# Antibody recognition of a mixed polar and nonpolar surface on an ArsR regulator

The target, an ArsR-family DNA-binding transcriptional regulator from Thalassobaculum, presents small hydrophobic side chains interspersed with charges of both signs. An antibody Fv must cover the nonpolar surface while compensating the polar groups it removes from water. All structures here are models, and every effect on binding is a prediction drawn from them, not a measurement.

Target sequence: MIENEIFRALADPTRRALFEKLAAGRMNASALRQGMSISQPAISQHLSVLRQARLVREERQGRVVNYEIDPDGLALIAGWLERYRAYWPARVNALSDLLKDMEP

Starting Fv: VH: EVQLQQSGPGLVKPSQTLSLTCAISGDPKNTFFINWNWIRQSPSRGLEWLGRTFYLLGQRNDYAVSVKSRITINPDTSKNQFSLQLNSVTPEDTAVYYCARSALYESDGYYGLAFDVWGQGTMVTVSS VL: QAVVTQPASVSGSPGQSITISCTGTSSDVGRLNFISWYQQHPGKAPKLIIYEDSKRASGISYRFSGSKSGNTASLTISGLQAEDEANYYCSSTGSYTSFGGGTKVTVL

This is the structural model for those sequences.
């Protein structure tokens, strides 16, 4: 199932760090490597795993490949969390509902 | 059950803008992450996905590379509709245009971003 | 961007089984759980028959089944009937959707 692929992909701390960097904005592999002690083949392999899990997607601009968060994978994570909404404490649920009403 | 009803002109002159509207009705029971899509079909290219509009931390659009510079898809939540605009059309844009829904389902813990609901289709001819 | 290919046509006699293939030009077909199949009769909109590789859409006959192995997805129609004569499309759906070229099924 795709959920298993997502959790397997995010079990790796390096892949979580890459995913979190992309949450701040799209960037190419060179920019993603900055501040990380990993080789270019290693980051390419990690990005491939994230892409196959639908967490990251590619956008080509000529010869440059940019990476960004894939909305499909993010929506699946959100949907998985919502499936278990009944286990949230009642006070947390009430606060969450109130905050939604306050947003424009 | 969700239903999609299309409207818009069937003839557009070259260089003008193709505009179509898709009206949404019915109960979208047990779905989330709903996407509103435009797809076209011609004998030469077959079925071709054009793009989608969806809400995920704000309203967002994805467009096929082939039309990205010319396409706009807009939701109109007040009218329960969404629209397609394709600028600078040529005869190669002649096709049957479909609106379609894709979504994830809550009740089974499964998801399929497959196109589960389609509009009736609108034949659009681009000709002088 | 994933590209999928299908045979142009497949034929069979009533009561037989036929299989339509959908092959990716990359590993995207084999790694995605989003292969879907559509049936289209002339003059009609496509109709979803299989989603997530093998799940039947609501109201679809058990005669339709889907599978995926490696880079190839397959649609099998068992107990072929005259009403099954139509065009069939596979799709790799997701953020950027790709459709196969379609397969015309002829019932002899």
């Amino acid at each position: 199932m795709i959920e298993n692929e997502i959790f397997r992909a995010l079990a790796d701390p390096t892949r979580r760090a890459l995913f979190e960097k992309l949450a701040a904005g799209r960037m190419n592999a060179s920019a993603l490597r900055q501040g990380m002690s990993i080789s270019q083949p290693a980051i390419s392999q990690h990005l491939s795993v994230l892409r196959q899990a639908r967490l990251v997607r590619e956008e080509r601009q000529g010869r440059v490949v940019n990476y960004e968060i894939d909305p499909d994978g993010l929506a699946l994570i959100a949907g998985w969390l919502e499936r278990y909404r009944a286990y949230w404490p009642a006070r947390v649920n009430a606060l969450s509902d109130l905050l939604k009403d306050m947003e424009p | 059950e969700v239903q999609l009803q299309q409207s818009g002109p069937g003839l557009v002159k070259p260089s003008q803008t193709l505009s179509l509207t898709c009206a949404i009705s019915g109960d979208p029971k047990n779905t989330f992450f709903i996407n509103w899509n435009w797809i076209r079909q011609s004998p030469s290219r077959g079925l071709e996905w054009l793009g989608r509009t969806f809400y995920l931390l704000g309203q967002r659009n994805d467009y096929a590379v082939s039309v990205k510079s010319r396409i706009t898809i807009n939701p109109d939540t007040s009218k329960n509709q969404f629209s397609l605009q394709l600028n600078s059309v040529t005869p190669e844009d002649t096709a049957v245009y479909y609106c379609a829904r894709s979504a994830l389902y809550e009740s089974d813990g499964y998801y399929g971003l497959a196109f589960d609901v389609w509009g009736q289709g609108t034949m659009v001819t681009v000709s002088s | 961007q994933a590209v999928v290919t299908q045979p142009a046509s497949v034929s069979g006699s009533p009561g037989q089984s036929i299989t339509i293939s959908c092959t990716g030009t990359s590993s995207d077909v084999g790694r995605l759980n989003f292969i879907s199949w559509y049936q289209q009769h002339p003059g009609k909109a496509p109709k979803l028959i299989i989603y997530e590789d093998s799940k039947r859409a609501s109201g679809i006959s058990y005669r339709f089944s889907g599978s995926k192995s490696g880079n190839t997805a397959s649609l099998t129609i068992s107990g072929l009937q005259a009403e099954d004569e139509a065009n069939y499309y596979c799709s790799s759906t997701g953020s950027y959707t790709s459709f196969g070229g379609g397969t015309k099924v002829t019932v002899l």

Numbering is sequential along each chain. Antibody residues are labelled heavy or light, and unlabelled residues belong to the target. Initially, the heavy loops cover the helix running from Pro71 to Gly79, while the light chain meets Arg54 and the strand residue Arg57.

## The helix and the neighbouring strand

The first design combines heavy F32M in CDR-H1 with light Y96S in CDR-L3, replacing rings that rest on Gly79 and Arg57, respectively. It is far inferior to the starting Fv by the score. No reliable pose emerges, perhaps because both edges of the interface lose a broad packing surface.

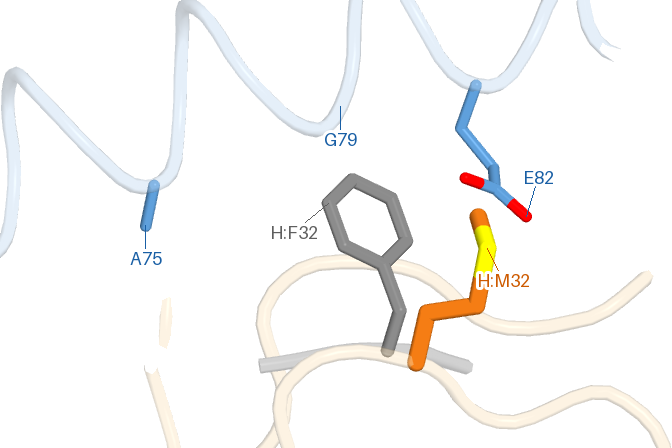
Heavy F32M near Ala75, Gly79 and Glu82, with the old side chain gray, the new one orange and target residues blue. The close-ups each come from a single predicted structure, whose polar contacts are dashed; a bond that most other predictions lack is treated as absent in the text.

Heavy L104F alters a CDR-H3 leucine lying against Ala75 and Leu76, and light Y96W replaces the tyrosine on Arg57. This design is superior by the score, and both mutations are carried forward. Heavy Phe104 keeps both partners, while light Trp96 packs on Arg57 and adds a hydrogen bond to the Glu58 backbone. Larger aromatic surfaces plausibly suit both places, although their contributions cannot be separated.

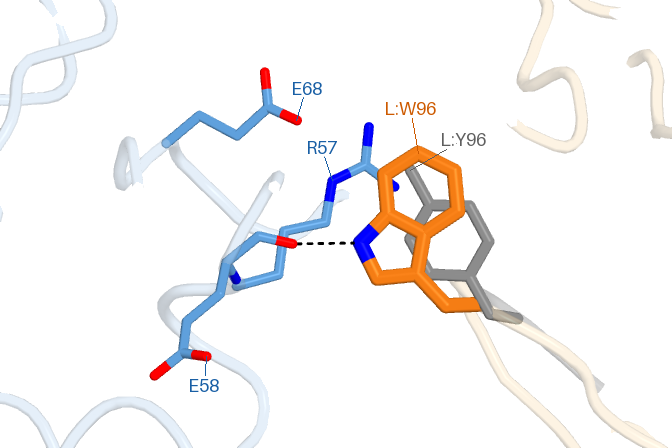
Light Y96W beside Arg57, Glu58 and Glu68.

Heavy F33K removes a ring covering Pro71, Asp72 and Ala75, while heavy Y111I removes one touching Ile2 and Leu76. By the score, the result is far inferior to the best design so far. Its placement is uncertain; lysine could pair with Asp72, but probably covers the nonpolar neighbours poorly.

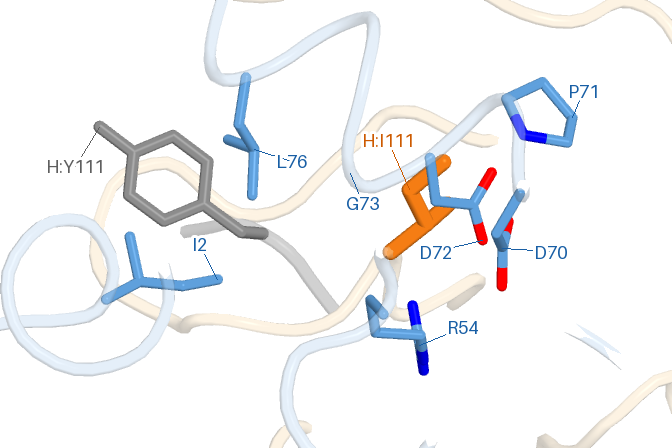
Heavy Y111I overlaid on the earlier pose, near Ile2, Arg54, Asp72 and Leu76.

Heavy R52H changes an arginine that forms a salt bridge with Asp72 but lies near the like-charged Arg57. With it, light S95L replaces a serine hydrogen-bonded to Arg57, Asp70 and Asp72. The pair proves far inferior by the score and yields no dependable pose. Leucine lacks a hydroxyl and histidine is shorter than arginine, so this charged cluster may be left short of partners.

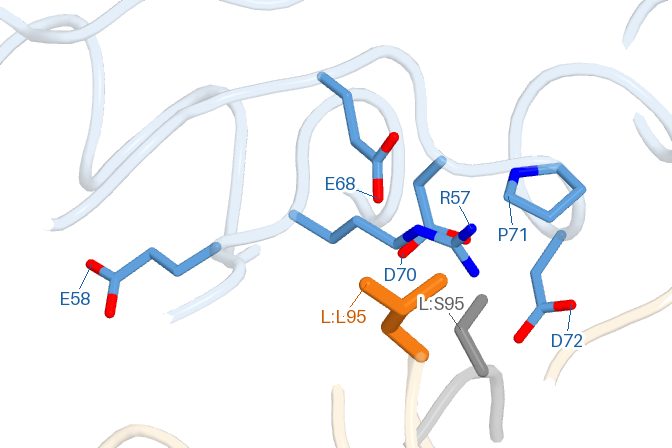
Light S95L overlaid on the earlier pose, among Arg57, Asp70 and Asp72.

## The light-chain edge and the surroundings of Asp72

The next design carries heavy F33L and light L32Y, T93S and W96R. Heavy Phe33 covers Pro71, Asp72 and Ala75, and light Trp96 engages Arg57 and Glu58. Light Leu32 contacts Ile2, Glu5 and Gln52 through Arg54, and both it and light Thr93 make backbone hydrogen bonds to Arg54. The score rates this design far inferior. No trustworthy complex is obtained, and repulsion between light Arg96 and Arg57 is only one possible cause.

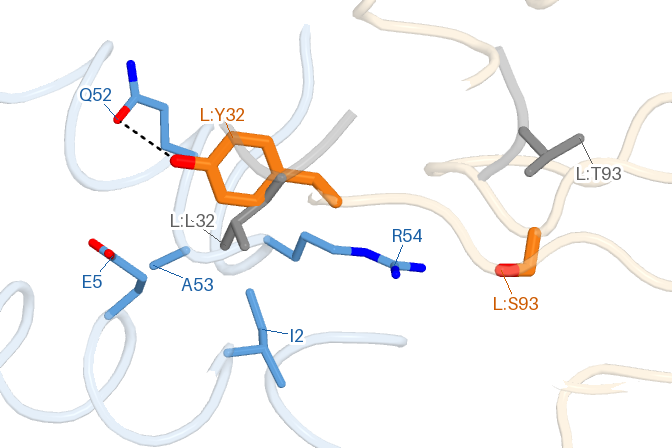
Light L32Y and T93S near Ile2, Glu5, Gln52, Ala53 and Arg54.

Heavy F54L shrinks the CDR-H2 ring on Pro71, and light L32Q makes the residue between Ile2 and Arg54 polar. This combination is also far inferior by the score, with an unresolved pose. Aromatic faces pack well against proline, so losing the ring may matter.

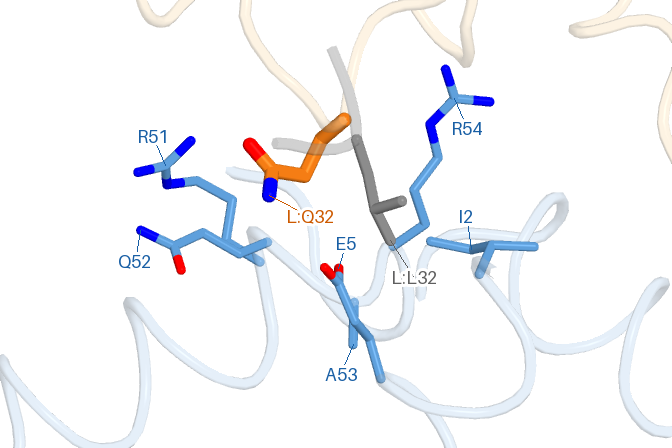
Light L32Q near Ile2, Glu5, Gln52, Ala53 and Arg54.

Heavy F33Y, D108G and L113H then accompany light L32T. Heavy Phe33 and light Leu32 have the contacts just described, heavy Asp108 has no stable partner, and heavy Leu113 only grazes Asp72. Judged by the score, the design is superior, and all four mutations are retained.

Heavy Tyr33 preserves the packing and hydrogen-bonds to Asp72 and its backbone, while heavy His113 adds another hydrogen bond to that residue. Light Thr32 keeps only Gln52 and the backbone bond to Arg54, and heavy Gly108 makes no lasting contact. Heavy Phe32 gains Ala75 and Ala78, but heavy Arg52 loses its salt bridge. The new donors around Asp72 offer a likely, though unisolated, explanation.

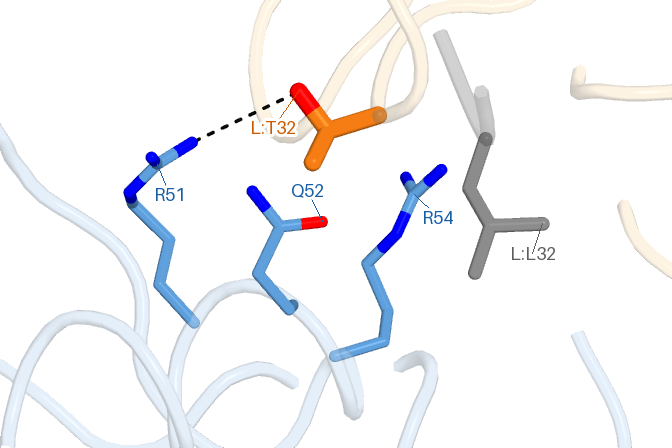
Light L32T near Arg51, Gln52 and Arg54, with the earlier binder overlaid on the new pose.

Heavy F104K and H113K replace the ring now touching Arg54, Asp72 and Leu76 and the histidine bonded to Asp72. The design is inferior by the score. In a shifted pose, heavy Lys113 and Arg52 both form salt bridges with Asp72, but heavy Lys104 finds no steady partner and heavy Tyr33 loses Pro71 and its bond to the Asp72 backbone. Ion pairs apparently do not repay these losses.

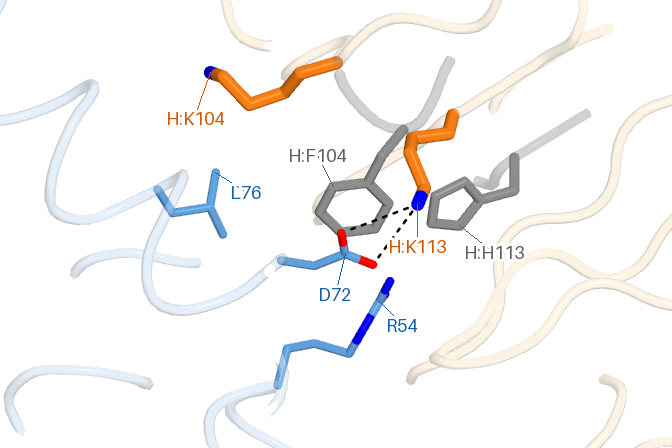
Heavy F104K and H113K near Arg54, Asp72 and Leu76.

## CDR-H2 and the start of the helix

Heavy L56K changes a leucine packed on Pro71 and Ala75, and light F34L changes a ring that skims Arg54. By the score this pair is far inferior, and it cannot be placed reliably. A charge on the nonpolar patch may be costly to desolvate.

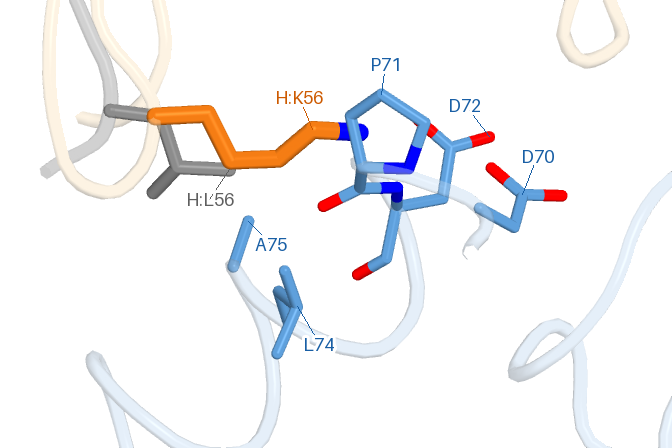
Heavy L56K overlaid on the earlier pose, near Pro71, Leu74 and Ala75.

Heavy R52G, L56V and F104M come together with light T32R. The original residues lie, respectively, near Arg57, on Pro71 and Ala75, across Arg54, Asp72 and Leu76, and against Gln52 and Arg54. The outcome is far inferior by the score. With no credible pose, reduced packing and a new positive charge near Arg54 remain conjectural causes.

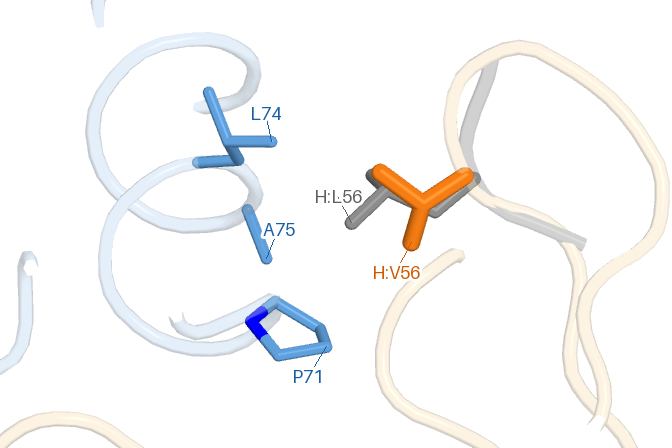
Heavy L56V overlaid on the earlier pose, near Pro71, Leu74 and Ala75.

Heavy Y33R replaces the tyrosine bonded to Asp72, and heavy L56I reshapes the contact with Pro71 and Ala75. The score places this design far inferior to the best design so far. The antibody shifts: heavy Arg33 merely brushes Leu76, heavy Ile56 trades Pro71 for Leu74, and light Thr32 disengages. Heavy Arg52 regains its salt bridge, which seems a poor substitute for the tyrosine's contacts.

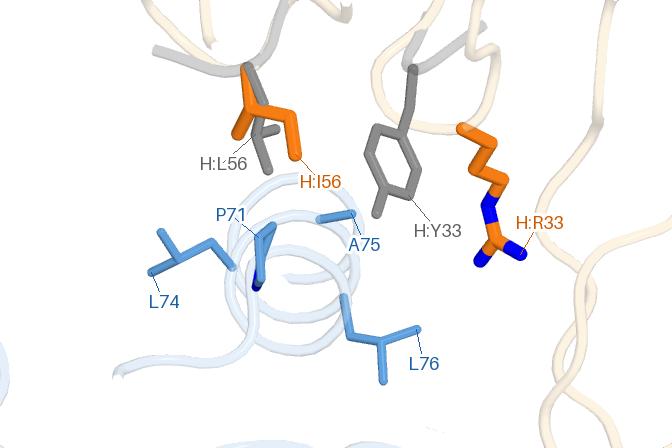
Heavy L56I and Y33R near Pro71, Leu74, Ala75 and Leu76, with the earlier binder overlaid on the new pose.

## CDR-H1 and CDR-H3 along the helix

Heavy F32I and Y33L exchange adjacent rings for aliphatic groups. The first ring covers Ala75, Ala78 and Gly79, and the second Pro71, Asp72 and Ala75. The result is inferior by the score. Both replacements reach only Ala75 and the tyrosine's hydrogen bonds disappear, suggesting that hydrophobicity alone is insufficient.

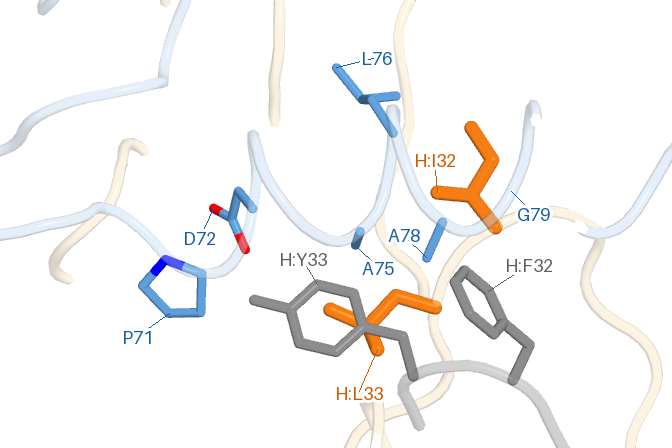
Heavy Y33L and F32I beside Pro71, Asp72, Ala75, Ala78 and Gly79.

Heavy R52S removes the charge near Arg57, while heavy H113Q alters a hydrogen-bond partner of Asp72. Far inferior by the score, this design has no convincing pose. The contacts do not explain why, since serine should relieve repulsion and glutamine can still donate a hydrogen bond.

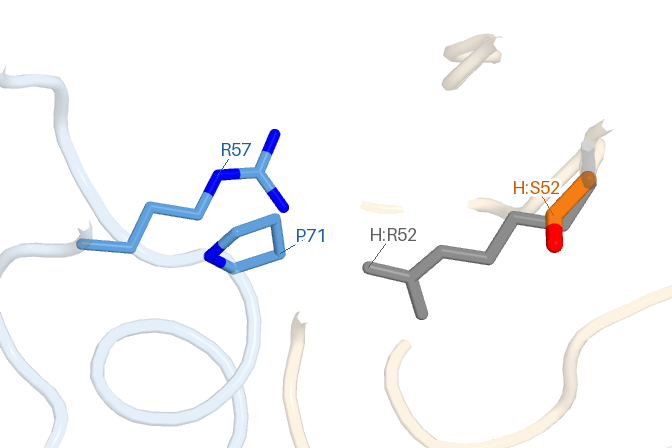
Heavy R52S overlaid on the earlier pose, near Arg57 and Pro71.

Heavy F32S and F104R replace the rings on Ala75, Ala78 and Gly79 and on Arg54, Asp72 and Leu76. The score again marks the design as far inferior. Heavy Ser32 holds no steady contact, heavy Arg104 scarcely reaches Asp72 and Ala75, and the displaced heavy Tyr33 loses its hydrogen bonds. Nonpolar packing may help hold those bonds in register.

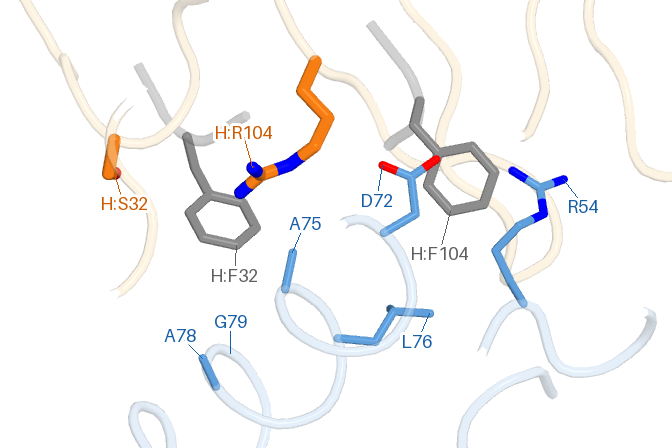
Heavy F32S and F104R near Arg54, Asp72, Ala75, Leu76 and Gly79.

Heavy Y33L and F104K remove the rings flanking Asp72. They are joined by light F34E, at a marginal contact with Arg54, and light G94W, where the backbone hydrogen-bonds to that arginine. The combination is far inferior by the score. In the altered pose, light Glu34 forms a salt bridge with Arg54 and light Trp94 packs against it, but heavy Leu33 retains only Ala75 and heavy Lys104 is disengaged. Losses on the helix probably outweigh the gains.

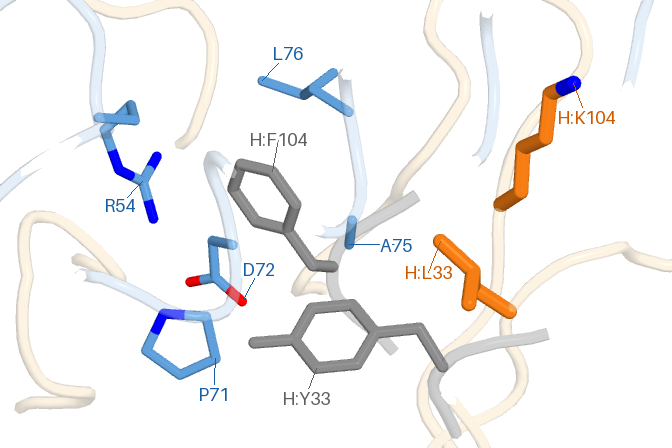
Heavy Y33L and F104K near Arg54, Pro71, Asp72, Ala75 and Leu76.

Heavy F32L replaces the ring on Ala75, Ala78 and Gly79, and heavy E106S changes a CDR-H3 glutamate without a stable partner. This design is superior by the score, and both mutations are kept. The pose shifts, bringing heavy Leu32 onto Glu82 and heavy Ser106 onto Ile2 and Leu76. Heavy Tyr111 gains packing on Ala53 and Arg54 and a backbone hydrogen bond to the latter. A small, neutral residue may let CDR-H3 approach more closely, though neither mutation is tested alone.

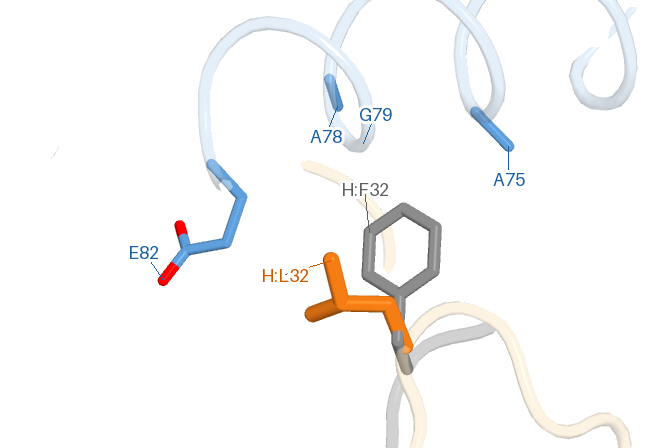
Heavy F32L near Ala75, Ala78, Gly79 and Glu82.

## The interface as a whole

This last design is the best overall and far superior to the start by the score, although its predicted interface is only moderately confident.

Final Fv: VH: EVQLQQSGPGLVKPSQTLSLTCAISGDPKNTLYINWNWIRQSPSRGLEWLGRTFYLLGQRNDYAVSVKSRITINPDTSKNQFSLQLNSVTPEDTAVYYCARSAFYSSGGYYGHAFDVWGQGTMVTVSS VL: QAVVTQPASVSGSPGQSITISCTGTSSDVGRTNFISWYQQHPGKAPKLIIYEDSKRASGISYRFSGSKSGNTASLTISGLQAEDEANYYCSSTGSWTSFGGGTKVTVL

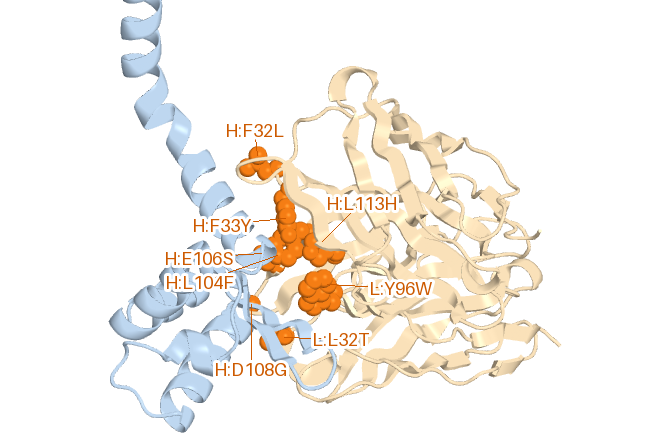
The final complex, with the target pale blue, the antibody pale orange and side chains that differ from the start shown as orange spheres.

Because every design combines mutations, preferences at single positions remain inferences. The predictions favor surrounding Asp72 with rings that both pack and hydrogen-bond, namely heavy Tyr33 and His113. Around these, they favor heavy Phe54 and Leu56 on the Pro71, Leu74 and Ala75 patch, and heavy Phe104 and Tyr111 on Leu76, with a small neutral residue at heavy 106. Heavy 32 need not be aromatic, as leucine is accommodated.

On the strand, the models favor light Trp96 against Arg57 and the Glu58 backbone, beside a small light Ser95, while light Thr32 fits next to Gln52. Framework residues heavy Asp62 and Lys68 keep their salt bridges with Arg57 and Glu59. Heavy Arg52 is best left alone, since every design replacing it is far inferior, despite its proximity to Arg57.

The predictions disfavor aliphatic replacements at heavy 33, lysine or arginine at the packing positions heavy 33, 56 and 104, and salt bridges gained at the expense of close contact with the helix.